The most distinctive feature of this site is a tyrosine in an acidic loop, with several aspartates and glutamates for company and other aromatic residues close by. The loop belongs to the target, a CbrC family protein from Streptomycetaceae. Every structure and every change in binding described here was computed by a prediction model; nothing was tested at the bench.

Target sequence: MSAALPSFRYHPEPVASGSVRESAEACACCERSTGWIYTATFYTAQDVNGQFCPWCIADGSAAERFEGEFTDSYGLDGVSEETLEHVTRRTPGFHAWQDPHWLVHCNDAAAFIGEVGYTELAAHPDALDQLRTDLRIGGWHDASRLENFLTHLAQGASAMLFRCTVCGTHLAYADAS
Starting binder sequence: GGVLTIRRPELEEFLNKLIKEGIIKGFELREKKSDDARVEITPISEKFLRVMIFYPDGWEYREKIPLLKPLKL

The predicted pose of the binder on its target:
């Protein structure tokens, strides 16, 4: 018998993004071999022996038992306390060089789609223009250096692509060391 | 909580002090170093500390560090 993976409103494709993979390893929370484990970061002061299955993420039991969070709440200003708790405690995080930055749009958390390069990002001109603008505001003063950085995404730095859960607009930020 | 603002060269000494005081277990910074970078350190809850580093070229680095006990700045 196969069990369908849980649905995650804020991370709809966790296998495609690489945050969840097939594994025979037992879940560190429920101790069952569910066939799937979460592979990205979990923030806790406790010692955790192993990794969690996606079901223990979805129902909040892993975050509750180990008093931890799957992502940083940075940037989640203005969302409800319920949404904040859902994103940080019941949603798989994602692999990143730095701690994840979860994006917001239309007063809801956006849905994380994946790590992308320039070609896929450019297919979403709303996200590309927004990222370019954010980088300029953040101190990227040389336009040719900025455009060179953008066209070389996926060759050292990556764009983290999101989609608004309300209106469908795409958003991104750049992740690099 | 408050926000502590320091320069990048002071960061490891501050974090090592927190380790000696039993406030954090350790830290692992995977970022470029710059003497010109500004650092903001914020206790974002009783369980987590946030380190943000702002580089002159516009890059940011952010690290979330679990707290063993609450930190007031």
């Amino acid at each position: 018998m196969s069990a369908a993976l849980p649905s995650f409103r804020y991370h709809p494709e966790p296998v495609a993004s690489g945050s969840v993979r097939e594994s025979a390893e037992a879940c560190a929370c429920c101790e069952r071999s569910t066939g799937w484990i979460y592979t990205a970061t979990f923030y806790t002061a406790q010692d955790v022996n192993g990794q969690f299955c996606p079901w223990c993420i979805a129902d909040g039991s892993a975050a509750e038992r180990f008093e931890g969070e799957f992502t940083d709440s940075y940037g989640l200003d203005g969302v409800s306390e319920e949404t904040l708790e859902h994103v940080t405690r019941r949603t798989p995080g994602f692999h990143a060089w730095q701690d994840p930055h979860w994006l917001v749009h239309c007063n809801d958390a956006a849905a994380f789609i994946g790590e992308v390069g320039y070609t896929e990002l450019a297919a979403h001109p709303d996200a590309l223009d927004q990222l370019r603008t954010d980088l300029r505001i953040g101190g990227w003063h040389d336009a040719s250096r900025l455009e060179n950085f953008l066209t070389h995404l996926a060759q050292g730095a990556s764009a983290m692509l999101f989609r608004c859960t309300v209106c469908g607009t795409h958003l991104a930020y750049a992740d690099a060391s | 909580g408050g926000v502590l603002t320091i320069r990048r060269p002071e960061l490891e000494e501050f974090l090592n002090k927190l380790i000696k005081e039993g406030i954090i277990k350790g830290f692992e910074l995977r970022e470029k170093k710059s003497d010109d970078a500004r650092v903001e350190i914020t206790p974002i809850s009783e369980k987590f500390l946030r380190v943000m580093i702002f580089y002159p070229d516009g890059w940011e680095y952010r690290e979330k560090i679990p707290l063993l006990k609450p930190l007031k700045l």

The tyrosine is the target's Tyr74. In the starting design, the binder's Arg50, Met52 and Arg62 all lay against it, and both arginines formed salt bridges with the target's Asp72. Binder strands 3 and 4 supplied most of the interface. Mutants were tried one after another, each built on the parent sequence, meaning the best design so far. Only a mutant predicted to be better took its place.

The first mutant combined Arg50→Met, Glu63→Arg, Leu67→Met and Leu68→Gln. Arg50, on strand 3, held Asp72 and Tyr74. Glu63, on strand 4, sat near the target's Asp99, a like charge, while the two leucines only grazed Ala45. The mutant was predicted to bind much more weakly, so the parent sequence stayed. Arg63 did form a salt bridge with Asp99, and Gln68 hydrogen-bonded to the backbone of Ala45, but Met50 kept only a slight touch on Asp72. Losing the charge pair at position 50 may have outweighed those gains, though four substitutions came together.

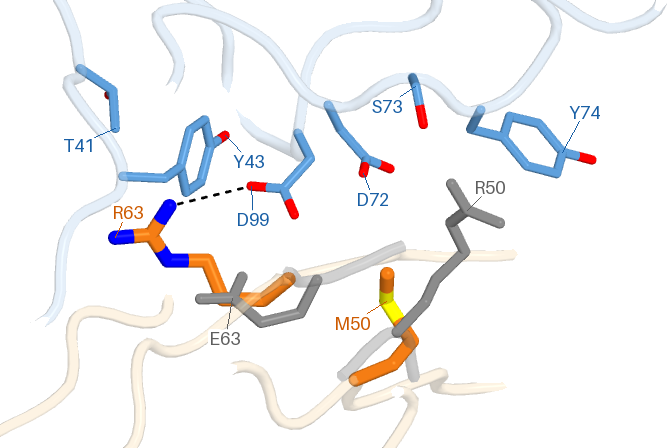
Glu63→Arg and Arg50→Met near the target's Asp72, Tyr74 and Asp99, with the old side chains in gray, the new ones in orange and the target's residues in blue. Dashes in these pictures mark polar contacts in a single prediction; only those that persist from model to model count as bonds in the text.

Next came a single substitution, Gly58→Thr, on strand 4. The glycine had only brushed the target's Gly138. Predicted binding was unchanged, and the parent sequence was kept. Thr58 rested on Gly138 and Gly139, a small added contact that apparently counted for little.

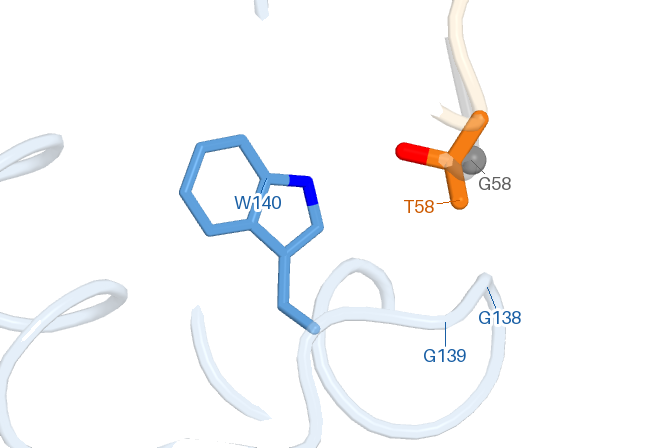
Gly58→Thr beside the target's Gly138, Gly139 and Trp140.

Another mutant carried Arg30→Met, Lys47→Tyr, Gly58→Ser and Pro66→Tyr. The loop residue Arg30 lay over Trp97 and hydrogen-bonded to the backbone of Ala96 and Trp97. Lys47 formed a salt bridge with Glu67, and Pro66 sat against Thr44 and Ala45. The predicted effect was strongly negative, and the parent was retained. The model could not place this mutant reliably, so its new contacts are unknown. Two positive charges were lost beside an acidic site, which may have contributed.

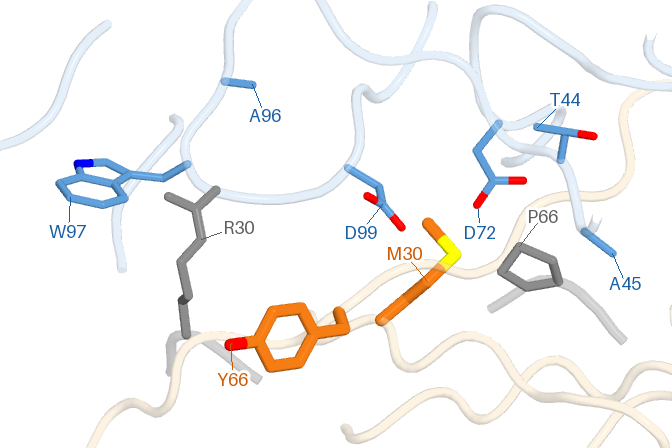
Pro66→Tyr and Arg30→Met, laid onto the earlier design's pose, near the target's Thr44, Ala45, Ala96 and Trp97.

Then Asp57→Ile, Gly58→Asn, Tyr61→Ser and Leu67→Met were tried together. Asp57, in a loop, just reached Gly139 and Trp140, and Tyr61, on strand 4, covered Gln98. Gly58 and Leu67 made only slight contacts. This mutant was predicted to be very harmful and was dropped. Its binding pose was too uncertain to read. Serine offers far less surface than tyrosine, a possible factor at position 61, but the trial does not isolate it.

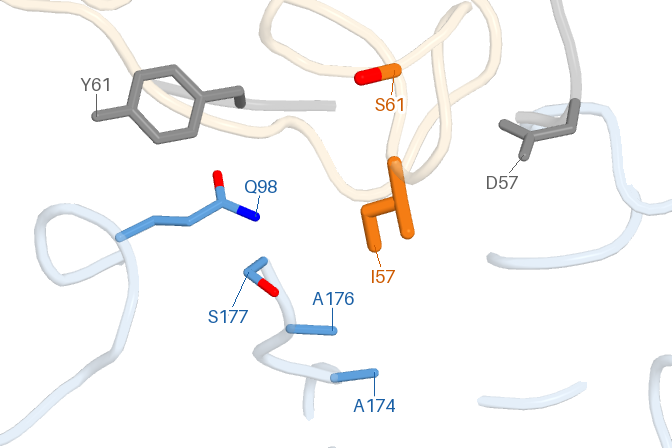
Tyr61→Ser and Asp57→Ile, laid onto the earlier design's pose, near the target's Gln98, Ala174, Ala176 and Ser177.

Phe48→Lys, Gly58→His, Arg62→His and Lys64→Arg followed. Phe48 lay on Tyr43 and Glu69. Arg62 was the busiest residue of strand 4: its side chain paired with Asp72, touched Tyr74 and His101, and hydrogen-bonded to the backbone of Asp99 and Pro100, while its own backbone bonded to Gln98 and Asp99. Lys64 paired with Glu69, bonded to the backbone of Thr71 and touched Tyr43 and Asp72. Predicted binding was greatly reduced, leaving the parent in place. No trustworthy arrangement emerged for the new side chains. Histidine is a weaker partner for Asp72 than arginine because it is often uncharged, one plausible cost among several.

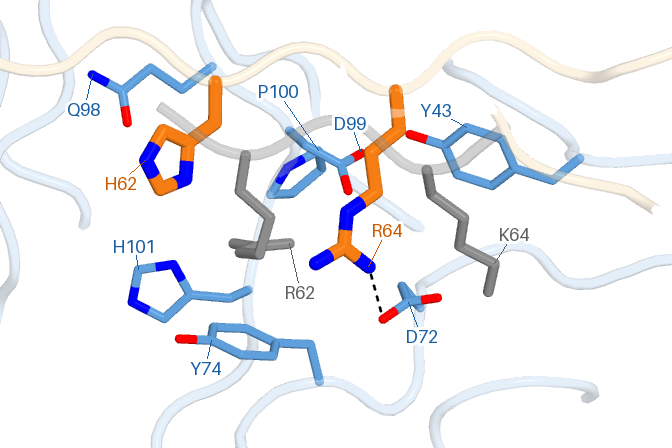
Lys64→Arg and Arg62→His near the target's Tyr43, Asp72, Tyr74, Asp99 and His101.

A further mutant joined Lys25→Arg, Phe48→Tyr, Glu60→Ala and Lys64→His. Lys25, in a loop, paired with Asp47 and hydrogen-bonded to the backbone of Ala45. Glu60 touched the target only through its own backbone, bonded to Gln98. Phe48 and Lys64 had the contacts already described. The mutant was predicted to bind far more weakly, and the parent sequence stood. Its pose was unreliable, and the old contacts do not show which substitution did the damage.

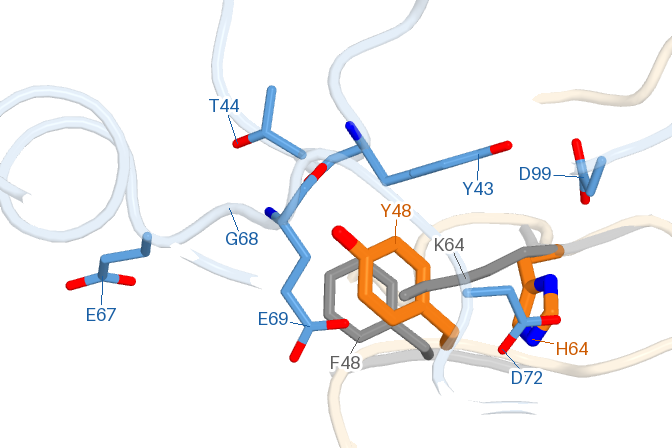
Lys64→His and Phe48→Tyr, laid onto the earlier design's pose, near the target's Tyr43, Glu67, Glu69 and Asp72.

Glu63→Lys was then tested alone, in the middle of strand 4, where the glutamate faced the like charge of Asp99. It was predicted to be helpful and became the new parent sequence. Lys63 formed a salt bridge with Asp99, although Trp59 lost its contact with Ala174 and Arg62 its contact with His101. Removing the repulsion between two acids probably explains at least part of the gain.

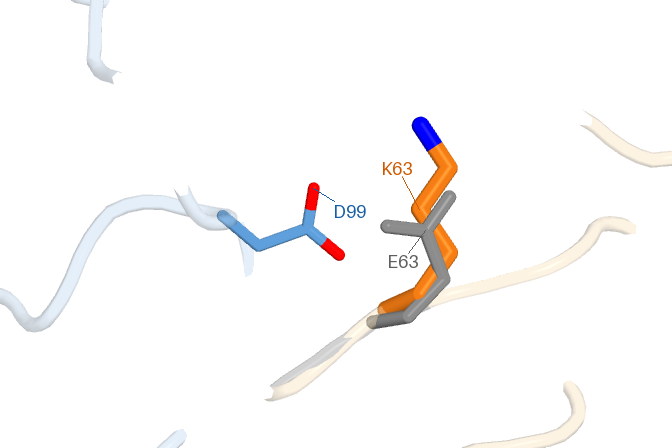
Glu63→Lys beside the target's Asp99.

On that background came Thr5→Val, Lys47→Arg, Glu60→Ile and Lys64→Met. Thr5 had no steady contact with the target, and Lys47 now barely met Glu67. Glu60 contributed its backbone bond to Gln98, and Lys64 still had its salt bridge to Glu69, its bond to the backbone of Thr71 and its contacts with Tyr43 and Asp72. Predicted binding was improved, and all four substitutions were carried forward. Arg47 now paired with Glu67, though it also sat near the like-charged Arg89. Ile60 kept the backbone bond. Met64 gave up the salt bridge but still covered Tyr43 and Asp72, and Asp57 gained a salt bridge with Arg145. The firmer charge pair at Arg47 may have helped, but the four effects cannot be separated.

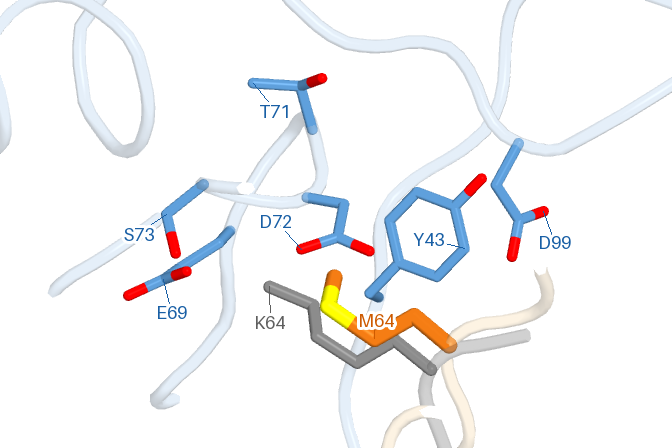
Lys64→Met near the target's Tyr43, Glu69, Thr71, Asp72 and Asp99.

From this parent, one mutant took Arg50→Tyr, Arg62→Gln, Pro66→Gly and Leu67→Met. Both arginines still paired with Asp72 and touched Tyr74, Pro66 lay on Thr44 and Ala45, and Leu67 barely met Ala45. The outcome was predicted to be severely harmful, so none of the four was adopted. The new contacts could not be resolved. Neither tyrosine nor glutamine normally carries a positive charge, so losing both partners of Asp72 is a likely contributor.

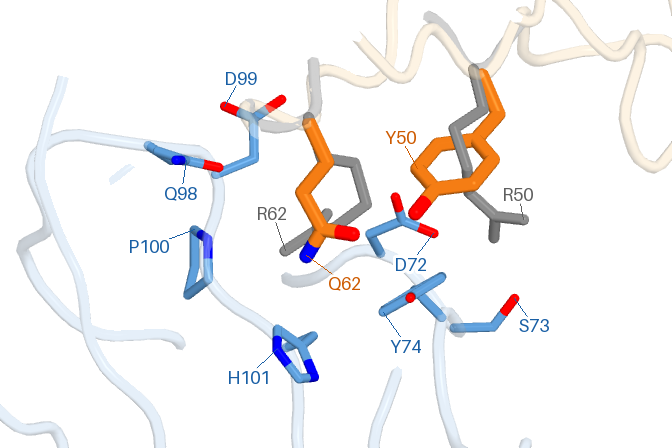
Arg62→Gln and Arg50→Tyr, laid onto the earlier design's pose, near the target's Asp72, Tyr74, Asp99 and His101.

Lys32→Leu, Arg50→Ser, Lys63→Phe and Pro66→Asp were combined next. Lys32 had no steady target contact, whereas Lys63 paired with Asp99; Arg50 and Pro66 held the places just described. Much weaker binding was predicted, and the parent remained. Again there was no dependable pose. Serine cannot replace arginine's charge beside Asp72, which may be part of the cause.

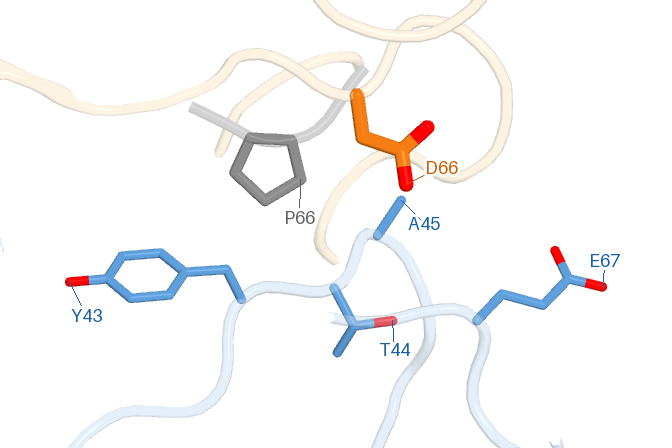
Pro66→Asp, laid onto the earlier design's pose, near the target's Tyr43, Thr44, Ala45 and Glu67.

Lys25→Ile, Asp57→Glu, Gly58→Ala and Lys63→Met made up the following mutant. Lys25 paired with Asp47, Asp57 with Arg145, and Lys63 with Asp99, while Gly58 only skimmed Gly138, Gly139 and Trp140. Predicted binding was reduced, and the parent was kept. Ile25 touched Ala45, Ala58 settled on Gly139, Met63 barely met Asp99, and Glu57 lost steady contact altogether. Three salt bridges disappeared at once, a reasonable but unseparated explanation.

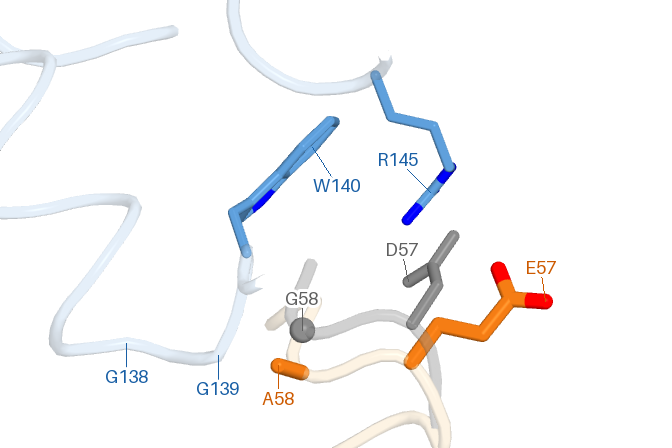
Gly58→Ala and Asp57→Glu near the target's Gly138, Gly139, Trp140 and Arg145.

Another combination was Arg30→Leu, Phe48→Ile, Tyr61→His and Met64→Tyr. Arg30 now had only faint contact with Trp97 and Ser177. Phe48 covered Tyr43, Gly68 and Glu69, Tyr61 lay on Gln98, and Met64 sat on Tyr43 and Asp72. The predicted effect was strongly negative, and the substitutions were discarded. With no clear pose, their contacts stay unknown. Isoleucine is greasy but not aromatic, which may matter at position 48.

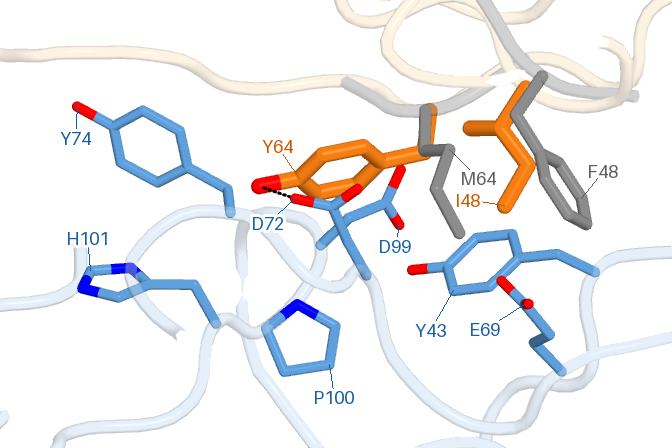
Met64→Tyr and Phe48→Ile near the target's Tyr43, Glu69, Asp72 and Tyr74.

Pro66→Ile, near the end of strand 4, was tried by itself. The proline rested on Thr44 and Ala45. The mutant was predicted to bind more weakly, and the proline stayed. Ile66 kept both contacts and added Tyr43, but Lys25 lost its hydrogen bond to Ala45 and Phe48 its contact with Gly68. The bulkier side chain may have disturbed these neighbors.

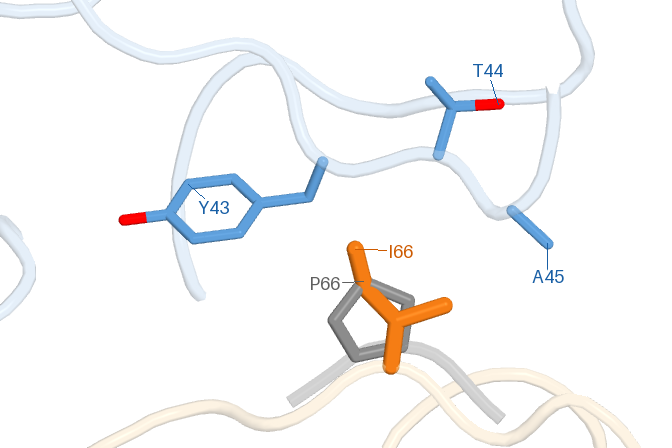
Pro66→Ile near the target's Tyr43, Thr44 and Ala45.

Lys63→Leu, also single, tested the residue paired with Asp99. Predicted binding was unchanged, so the lysine remained. Leu63 barely touched Asp99, while Pro66 gained contact with Tyr43. The salt bridge itself therefore seems to add little.

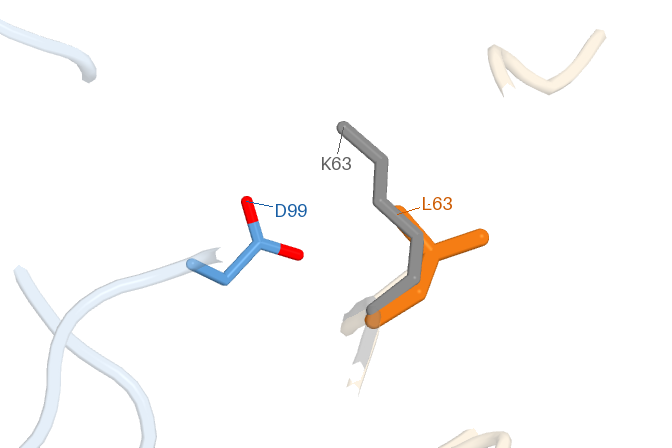
Lys63→Leu beside the target's Asp99.

Phe48→Thr changed only the strand 3 phenylalanine lying on Tyr43, Gly68 and Glu69. This was predicted to be extremely harmful, and the parent sequence held. The model no longer placed the binder with confidence. Threonine is smaller, more polar and not aromatic, so it probably could not fill the phenylalanine's role.

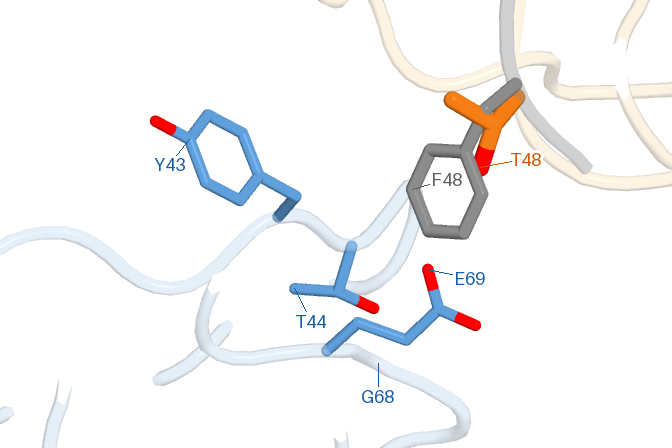
Phe48→Thr near the target's Tyr43, Thr44, Gly68 and Glu69.

Lys25→Tyr, Phe48→Tyr, Arg50→Pro and Asp57→Arg came as a set. They replaced the partners of Asp47, Asp72 and Arg145, along with the phenylalanine on Tyr43. Predicted binding fell sharply, and nothing was carried forward. The pose was too doubtful to interpret. An arginine at position 57 would bring a like charge toward Arg145, one likely problem among the four.

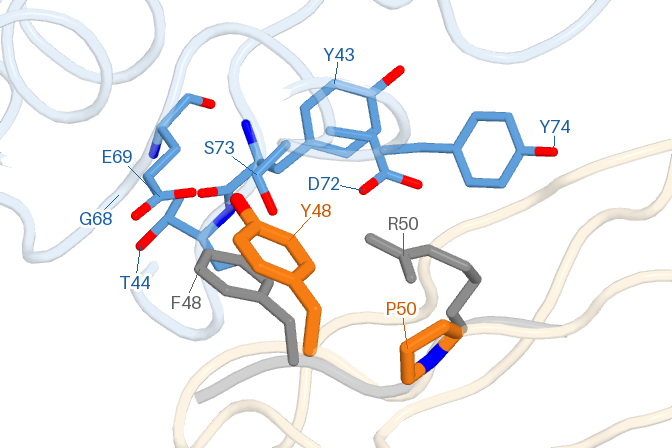
Phe48→Tyr and Arg50→Pro, laid onto the earlier design's pose, near the target's Tyr43, Glu69, Asp72 and Tyr74.

Lastly, Lys63→Ser again addressed the salt bridge to Asp99. It was predicted to be harmless but no better, so Lys63 was kept. Ser63 hydrogen-bonded to Asp99, and although Trp59 lost its contact with Trp140, Tyr61 and Pro66 gained contacts with Ser177 and Tyr43. A small polar residue seems to suit this spot about as well as a charged one.

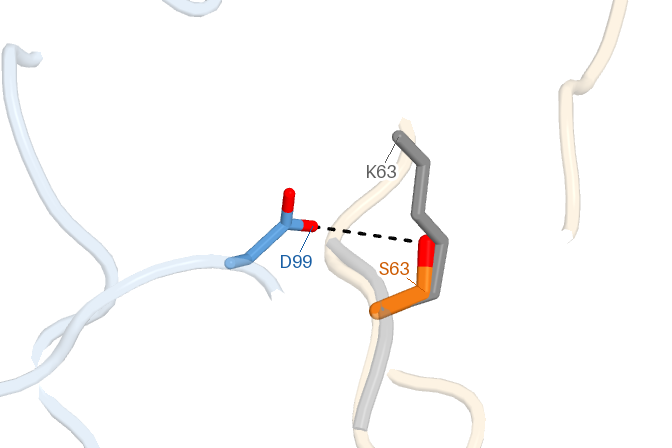
Lys63→Ser beside the target's Asp99.

The overall best was therefore the parent carrying Thr5→Val, Lys47→Arg, Glu60→Ile, Glu63→Lys and Lys64→Met, predicted to bind far more tightly than the starting design.

Final binder sequence: GGVLVIRRPELEEFLNKLIKEGIIKGFELREKKSDDARVEITPISERFLRVMIFYPDGWIYRKMIPLLKPLKL

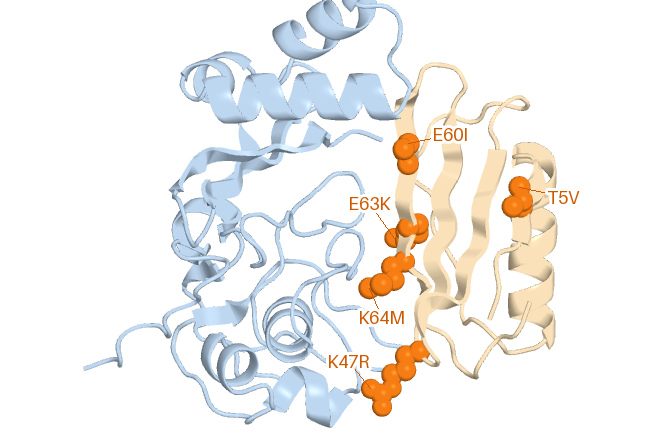
The whole final complex, with the target in pale blue, the binder in pale orange and the side chains that differ from the start as orange spheres.

What does this target want from a binder? The predictions most clearly favor phenylalanine at position 48, against Tyr43, Gly68 and Glu69: threonine alone was enough to ruin the predicted interface, and lysine, tyrosine and isoleucine appeared only in failing combinations. Position 63 should avoid an acid facing Asp99. Lysine, leucine and serine scored alike there, so relief from repulsion seems to matter more than any new bond. Proline is favored over isoleucine at position 66.

Other lessons are less certain because substitutions came together. Arginines at 50 and 62 suit Asp72 and Tyr74, and every mutant that replaced either was predicted to be much worse. Lys25 opposite Asp47, Arg47 opposite Glu67 and Asp57 opposite Arg145 also look like sensible charge pairs. Met64 worked within a helpful set, so a salt bridge to Glu69 is not essential. Position 60 bonds to Gln98 through its backbone, which isoleucine preserved. Position 58 tolerated threonine without gain. Trp59 and Met52 were never changed, so their value rests on their modelled contacts alone. Overall, the predictions favor an aromatic anchor on Tyr43, positive charge toward the acidic loop, and no acid beside Asp99.